Tuning a nanobody against the UPF0434 protein EPN30_04900

The target is the UPF0434 protein EPN30_04900, from Actinomycetota: MTLDPKLLEILVCPIDKGELIYIPEEETLYNPRLKRRYFIRQNIPIMLVDESQVVDDTEHERLMALSKSS

The starting binder is a nanobody (VHH) of 122 residues: EVQLVESGGGVVQPGGSLRLSCAASGFTISNFNLYWYRQAAGIERELIASILLIGSTDYVDSVKGRFTISRDNSENTMYLQMNSLRAEDTGLYYCARSEGRYLGYNDDYLYWGQGTLVTVSS

The site spans the target's early helix from Pro5 to Glu9, a stretch of loop and strand from Glu19 to Pro32, and the helix and tail from Met64 to Ser70. The nanobody's CDR2 loop meets the early helix, CDR1 lies by the tail, and CDR3 reaches across the strand and the late helix. Both chains are numbered sequentially, without an antibody numbering scheme.

All structures and binding outcomes here are computed predictions, and none comes from an experiment. Each trial mutates the best design so far, called the parent, and is compared with it.

1. E99P is predicted to be deleterious. In the parent, Glu99 of CDR3 rests against the target's Lys68 and forms a salt bridge with it. Proline removes the charge and restricts the backbone, and either could matter. The mutant cannot be placed reliably on the target, so its new contacts are unknown, and Glu99 stays.

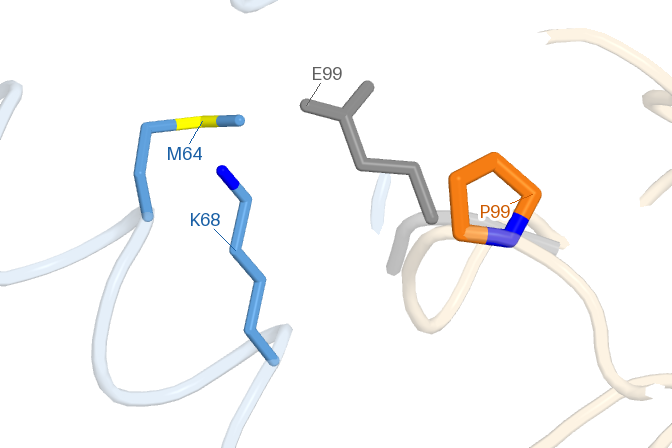
E99P beside the target's Met64 and Lys68, with the old side chain in gray, the new one in orange and target residues in blue. In every panel, a dashed line is a polar contact in that particular model; the description keeps to bonds found in a majority of the models.

2. F32T/E99F has a strongly negative predicted effect. Phe32 of CDR1 and Glu99 of CDR3 both lie against the target's Lys68 in the parent, and the double mutant has no dependable binding geometry. Taking an aromatic ring and a negative charge away from their places beside that lysine is a plausible cause, though this trial cannot divide the cost between them.

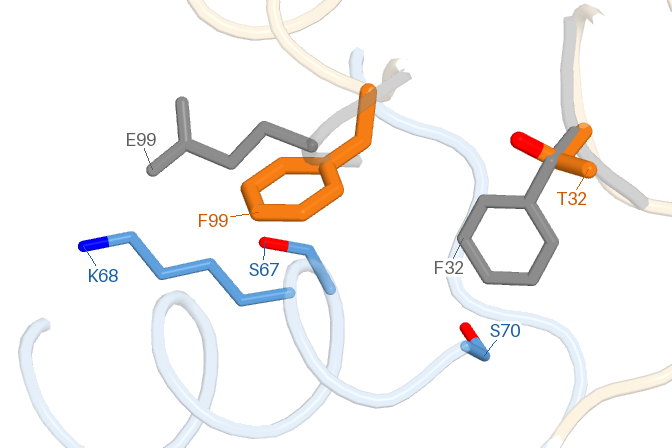
F32T/E99F with the target's Ser67, Lys68 and Ser70, the old binder superimposed on the new pose.

3. I54F scores above the parent. Ile54 in CDR2 touches the target's Pro5 and Glu9, while phenylalanine keeps those neighbors and also reaches Lys6, Leu8 and Tyr22. The broad ring probably covers more of the surface where the early helix meets the strand. Elsewhere, the binder's Leu53 comes against the target's Tyr22, and its Arg101 no longer packs against the target's Ser67. I54F is carried forward.

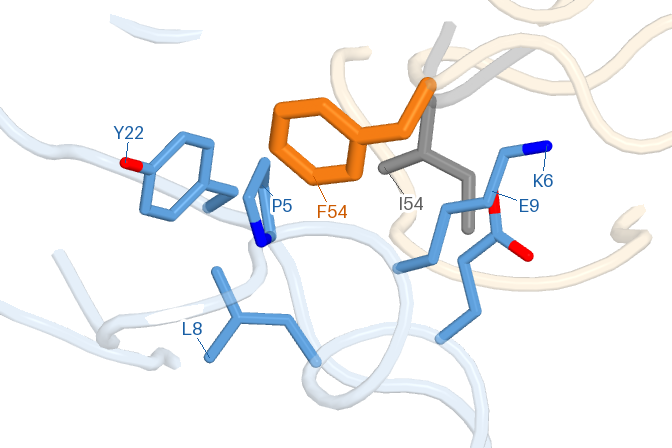
I54F among the target's Pro5, Lys6, Leu8, Glu9 and Tyr22.

4. For L53V/G100H, the predicted effect is positive. In CDR3, Gly100 only grazes the target's Ser67, whereas histidine settles against Ile21, Met64 and Lys68 and hydrogen bonds to Ser67 and the Met64 backbone. The binder's Arg97 also gains a hydrogen bond to the backbone of the target's Lys68. In CDR2, Val53 loses leucine's contact with the target's Tyr22. The contacts suggest that histidine fills unused space, but this trial alone cannot separate the mutations. Both enter the new parent.

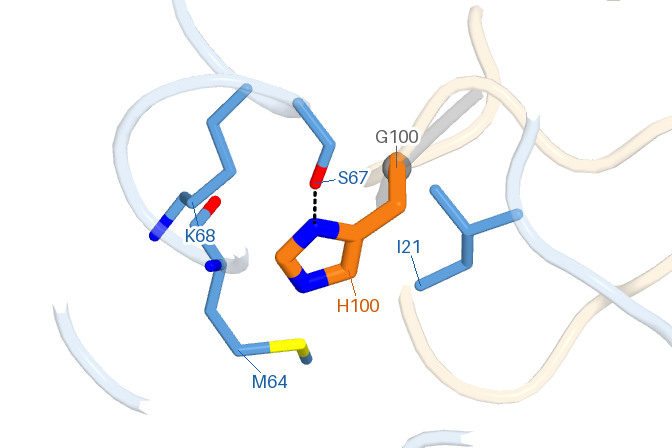
G100H with the target's Ile21, Met64, Ser67 and Lys68.

5. H100Y is predicted to be neutral. Tyrosine lies against the target's Ile21, Met64, Ser67 and Lys68 but makes none of histidine's hydrogen bonds. In CDR2, the Gly55 backbone gains a hydrogen bond to the target's Glu9. A larger ring may make up in packing what it loses in polar contacts. With no clear gain, the parent keeps His100.

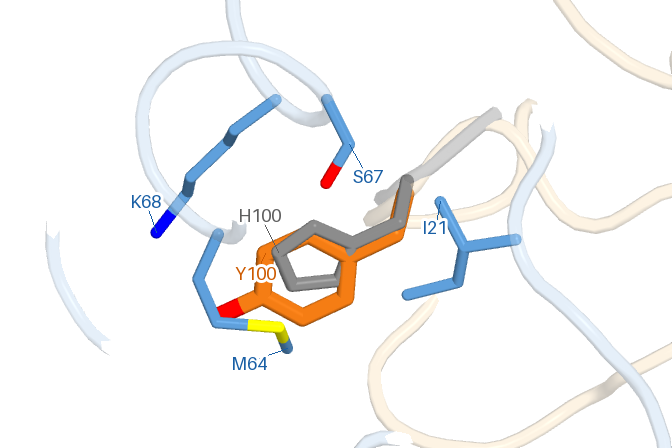
H100Y next to the target's Ile21, Met64, Ser67 and Lys68.

6. R101A scores far below the parent. Arg101 in CDR3 forms a salt bridge with the target's Glu25, hydrogen bonds to the Leu66 backbone, and pairs its own backbone with those of Tyr22 and Ser67. It thus links the target's strand region to the late helix. The alanine variant yields no trustworthy complex, perhaps because the backbone pairing needs the long, charged side chain to hold it in place.

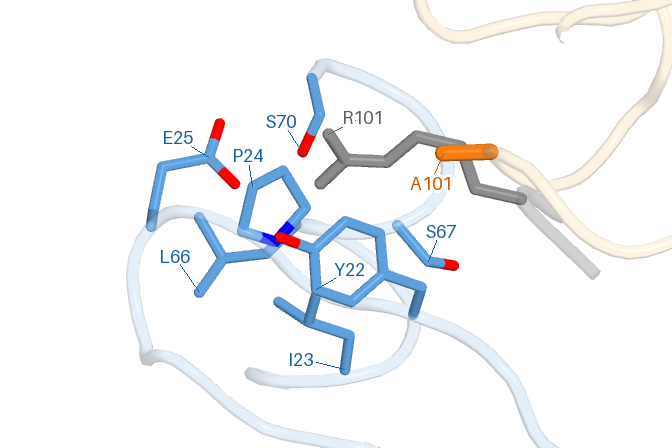
R101A with the target's Tyr22, Pro24, Glu25, Leu66 and Ser67.

7. H100N is predicted to be strongly deleterious. Asparagine still touches the target's Ile21 and Lys68 and hydrogen bonds to Ser67, but it loses both the packing and the hydrogen bond at Met64. The bond from the binder's Arg97 to the target's Lys68 goes too. Since tyrosine is tolerated here without histidine's hydrogen bonds, a ring that reaches Met64 seems to matter more than polarity.

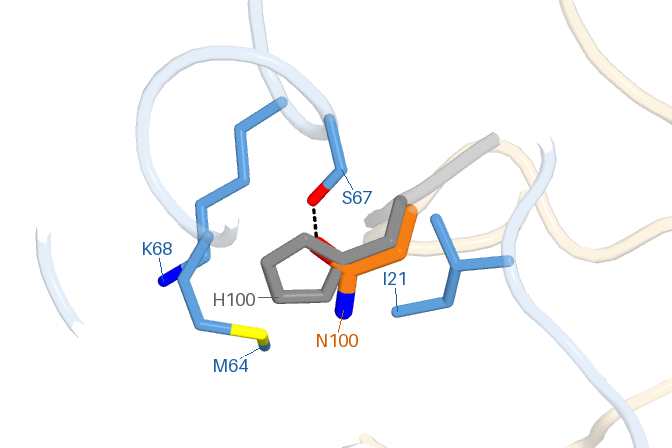
H100N beside the target's Ile21, Met64, Ser67 and Lys68.

8. The predicted effect of Y102I is strongly negative. Tyr102 in CDR3 spans the target's Glu19 and Ile21, while isoleucine reaches only Glu19. The binder's His100 also loses its hydrogen bond to the target's Met64, and a new contact between the binder's Asn106 and the target's Glu19 does not compensate. A short, branched side chain seems a poor substitute for a flat ring on this surface.

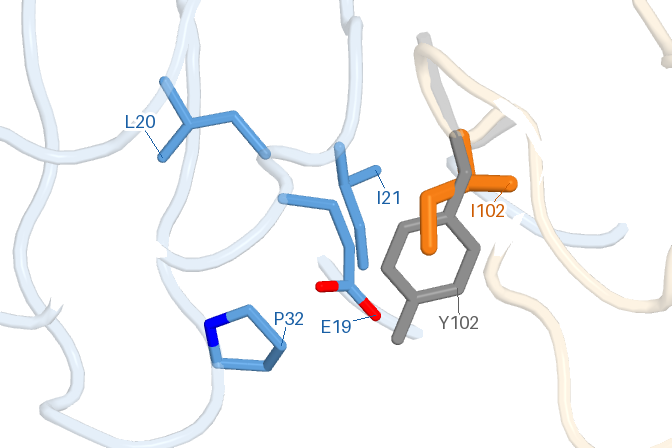
Y102I with the target's Glu19, Leu20, Ile21 and Pro32.

9. R101F scores far below the parent. Phenylalanine is bulky, but it cannot reproduce arginine's salt bridge to the target's Glu25 or its side-chain hydrogen bond to Leu66. The modelled placement is too uncertain to supply new contacts. With both a small and a large nonpolar replacement faring badly, the likely requirement is arginine's charge and hydrogen bonding at the end of a long reach.

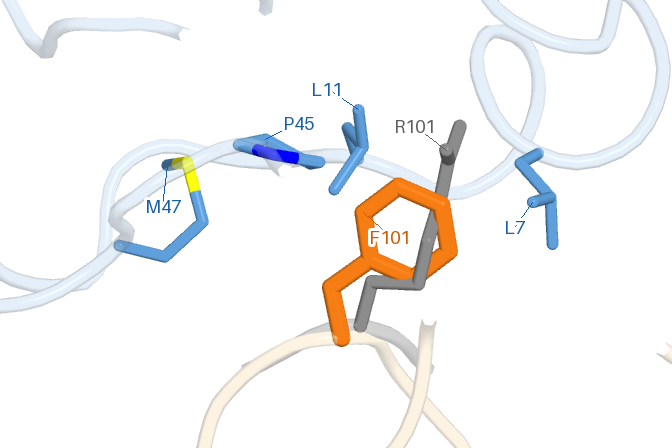
R101F with the target's Leu7, Leu11, Pro45 and Met47, the old binder overlaid on the new pose.

10. T28Y/F54S is predicted to be highly deleterious. Thr28 in CDR1 hydrogen bonds to the backbone of the target's Ser70, which tyrosine merely brushes. In CDR2, Ser54 stays against the target's Pro5 and Lys6 and hydrogen bonds to Glu9, but it gives up the ring's contacts with Leu8 and Tyr22. The backbone pairing of the binder's Arg101 with the target's Tyr22 is also lost. Either mutation, or both, could be responsible.

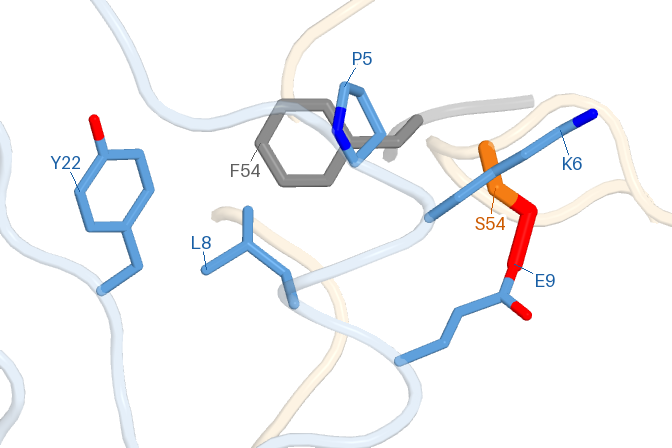
F54S among the target's Pro5, Lys6, Leu8, Glu9 and Tyr22.

11. F32L/E99Y has a large negative predicted effect. In the parent, the binder's Phe32 touches the target's Lys68 and Ser70, and its Glu99 pairs with the same lysine. No reliable arrangement emerges for the mutant. As in trial 2, these partners of Lys68 change together, so the result does not assign a cost to either one.

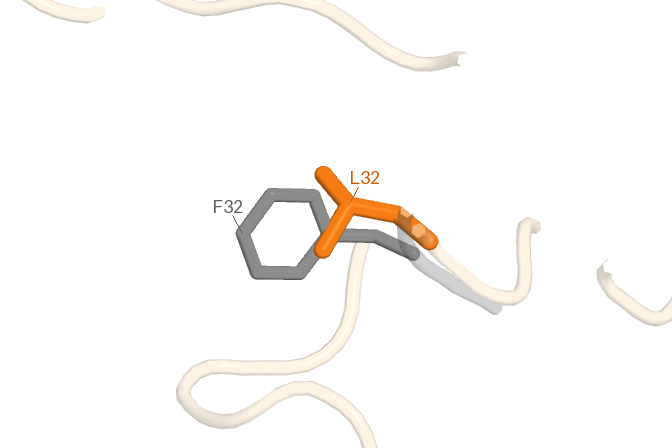
F32L with the old binder superimposed on the new pose and no target residue near enough to draw.

12. S56H scores below the parent. Ser56 in CDR2 hydrogen bonds to the target's Glu9, whereas histidine makes only glancing contact with it. Nearby, the binder's Leu52 loses touch with that glutamate, and its Phe54 with the target's Lys6. A small hydroxyl appears to suit this spot, where a ring may push the loop slightly off the early helix.

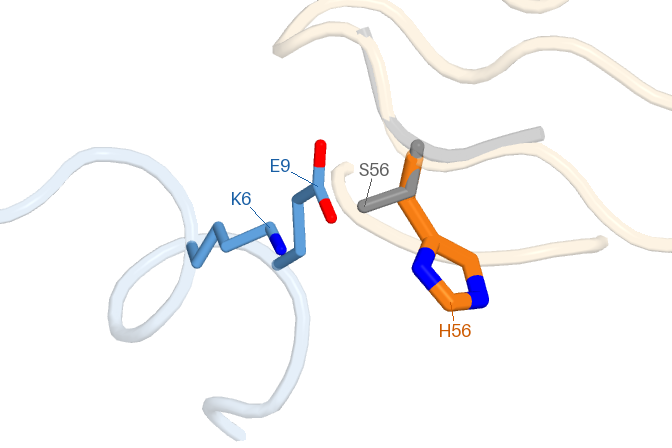
S56H beside the target's Lys6 and Glu9.

13. Y102R is predicted to be strongly deleterious. A positive charge near the target's Glu19 looks attractive on paper, but the variant has no credible docked structure in which to check for a salt bridge. The parent's tyrosine lies against both Glu19 and Ile21 of the target, and that flat contact is probably worth more than an opposite charge.

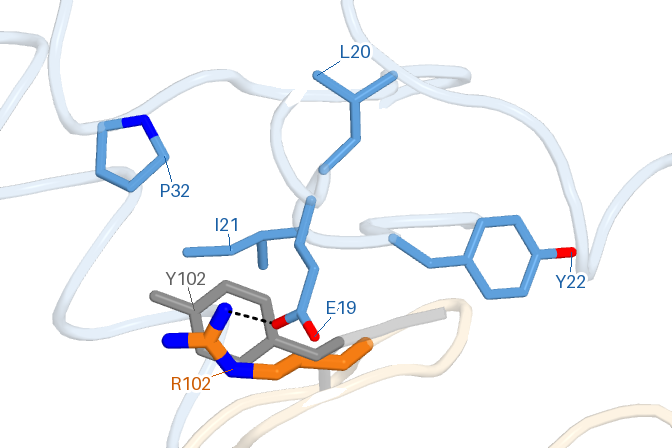
Y102R with the target's Glu19, Leu20, Ile21, Tyr22 and Pro32.

14. With L103I, the predicted effect is strongly negative. Leu103 in CDR3 nestles among the target's Leu8, Tyr22 and Leu29 while pairing its backbone with that of Leu20. Isoleucine keeps the backbone bond and the Leu29 contact, but its side chain trades Leu8 and Tyr22 for Glu9 and Leu20. Leucine and isoleucine are isomers, so the loss likely reflects shape: branching closer to the backbone fits this hydrophobic patch less well.

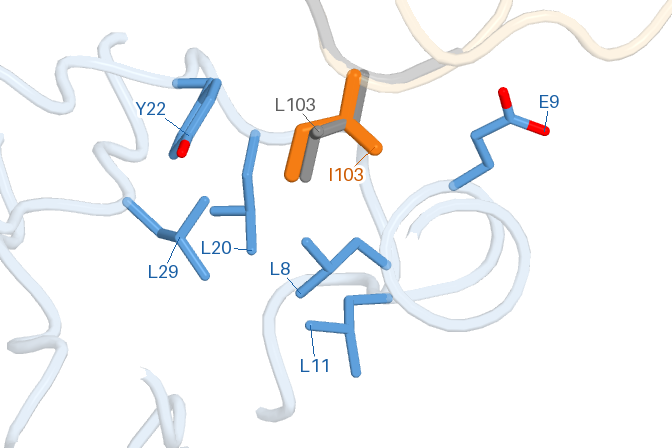
L103I among the target's Leu8, Glu9, Leu11, Leu20, Tyr22 and Leu29.

15. F32L alone scores far below the parent. The binder's Phe32 rests against the target's Lys68 and Ser70, and with leucine in its place the complex cannot be modelled with confidence. Hydrophobicity alone seems insufficient, which points to the ring's size or flatness. This mutation could account for the drop in trial 11, although the effect of E99Y by itself remains unknown.

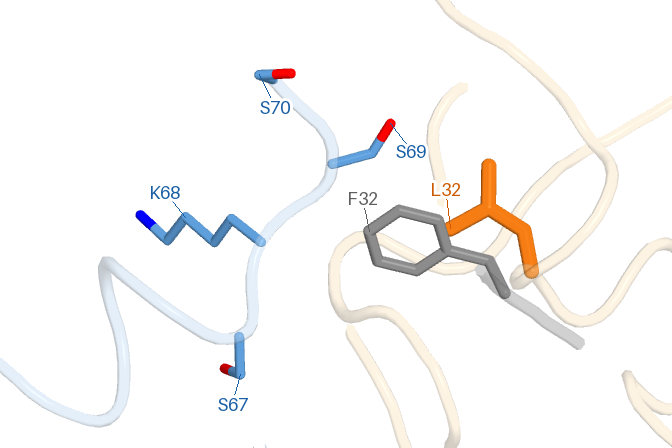
F32L next to the target's Ser67, Lys68, Ser69 and Ser70.

16. Y102M is predicted to be highly deleterious. Methionine touches the target's Glu19 and Ile21 just as tyrosine does, so the local contacts do not explain the result. Elsewhere, the binder's Arg97 and His100 lose their hydrogen bonds to the target's Lys68 and Met64, respectively. Taken with the isoleucine and arginine variants, this suggests that the rigid tyrosine ring may help position the surrounding loop.

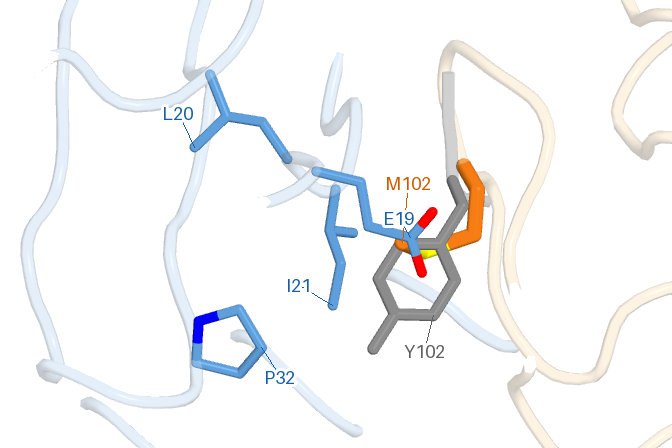
Y102M with the target's Glu19, Leu20, Ile21 and Pro32.

17. V53L is predicted to be beneficial. Val53 has no consistent contact with the target, while the longer leucine again reaches the target's Tyr22. The binder's Asn106 also gains packing and a hydrogen bond with the target's Glu19. The mutation is kept and restores the starting residue. Only G100H now separates this design from that of trial 3, so the gain in trial 4 can be assigned to histidine.

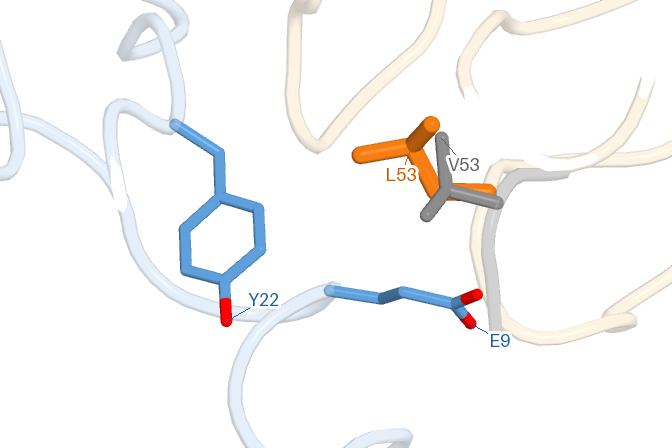
V53L beside the target's Glu9 and Tyr22.

The best design overall comes from trial 17. It differs from the start by I54F/G100H, scores far above it, and has a confidently predicted interface.

Its sequence is: EVQLVESGGGVVQPGGSLRLSCAASGFTISNFNLYWYRQAAGIERELIASILLFGSTDYVDSVKGRFTISRDNSENTMYLQMNSLRAEDTGLYYCARSEHRYLGYNDDYLYWGQGTLVTVSS

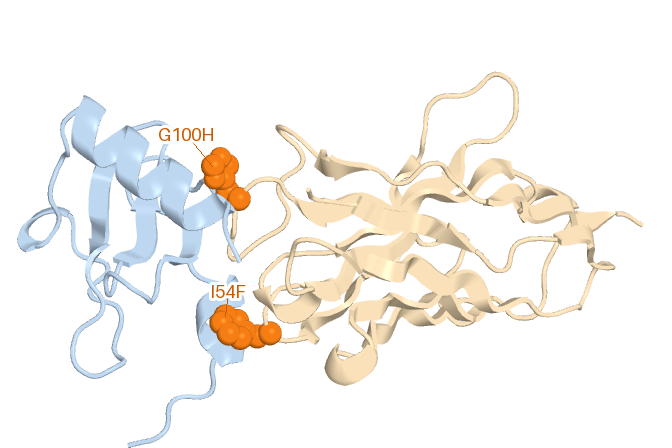
The whole final complex, with the target in pale blue, the binder in pale orange and the side chains changed by I54F/G100H as orange spheres.

The predictions favor a binder whose CDR3 fits closely across the target's strand and late helix. At binder position 100, that means a ring able to reach the target's Met64, with histidine and tyrosine about equal. It also means arginine at 101 to pair with the target's Glu25, tyrosine at 102 over Glu19 and Ile21, and leucine at 103 in the patch formed by Leu8, Tyr22 and Leu29. Around the target's Lys68, the preferred binder residues are Phe32 and Glu99, although the only single mutation testing Glu99 is to proline.

In CDR2, the models prefer leucine at 53 to reach the target's Tyr22, phenylalanine at 54 to cover the early helix, and a small serine at 56 to bond with the target's Glu9. They argue against removing the charge at binder position 101, replacing the rings at 32, 100 or 102 with nonaromatic side chains, and crowding position 56. Even conservative swaps call for care, since isoleucine at 103 and valine at 53 both score below leucine.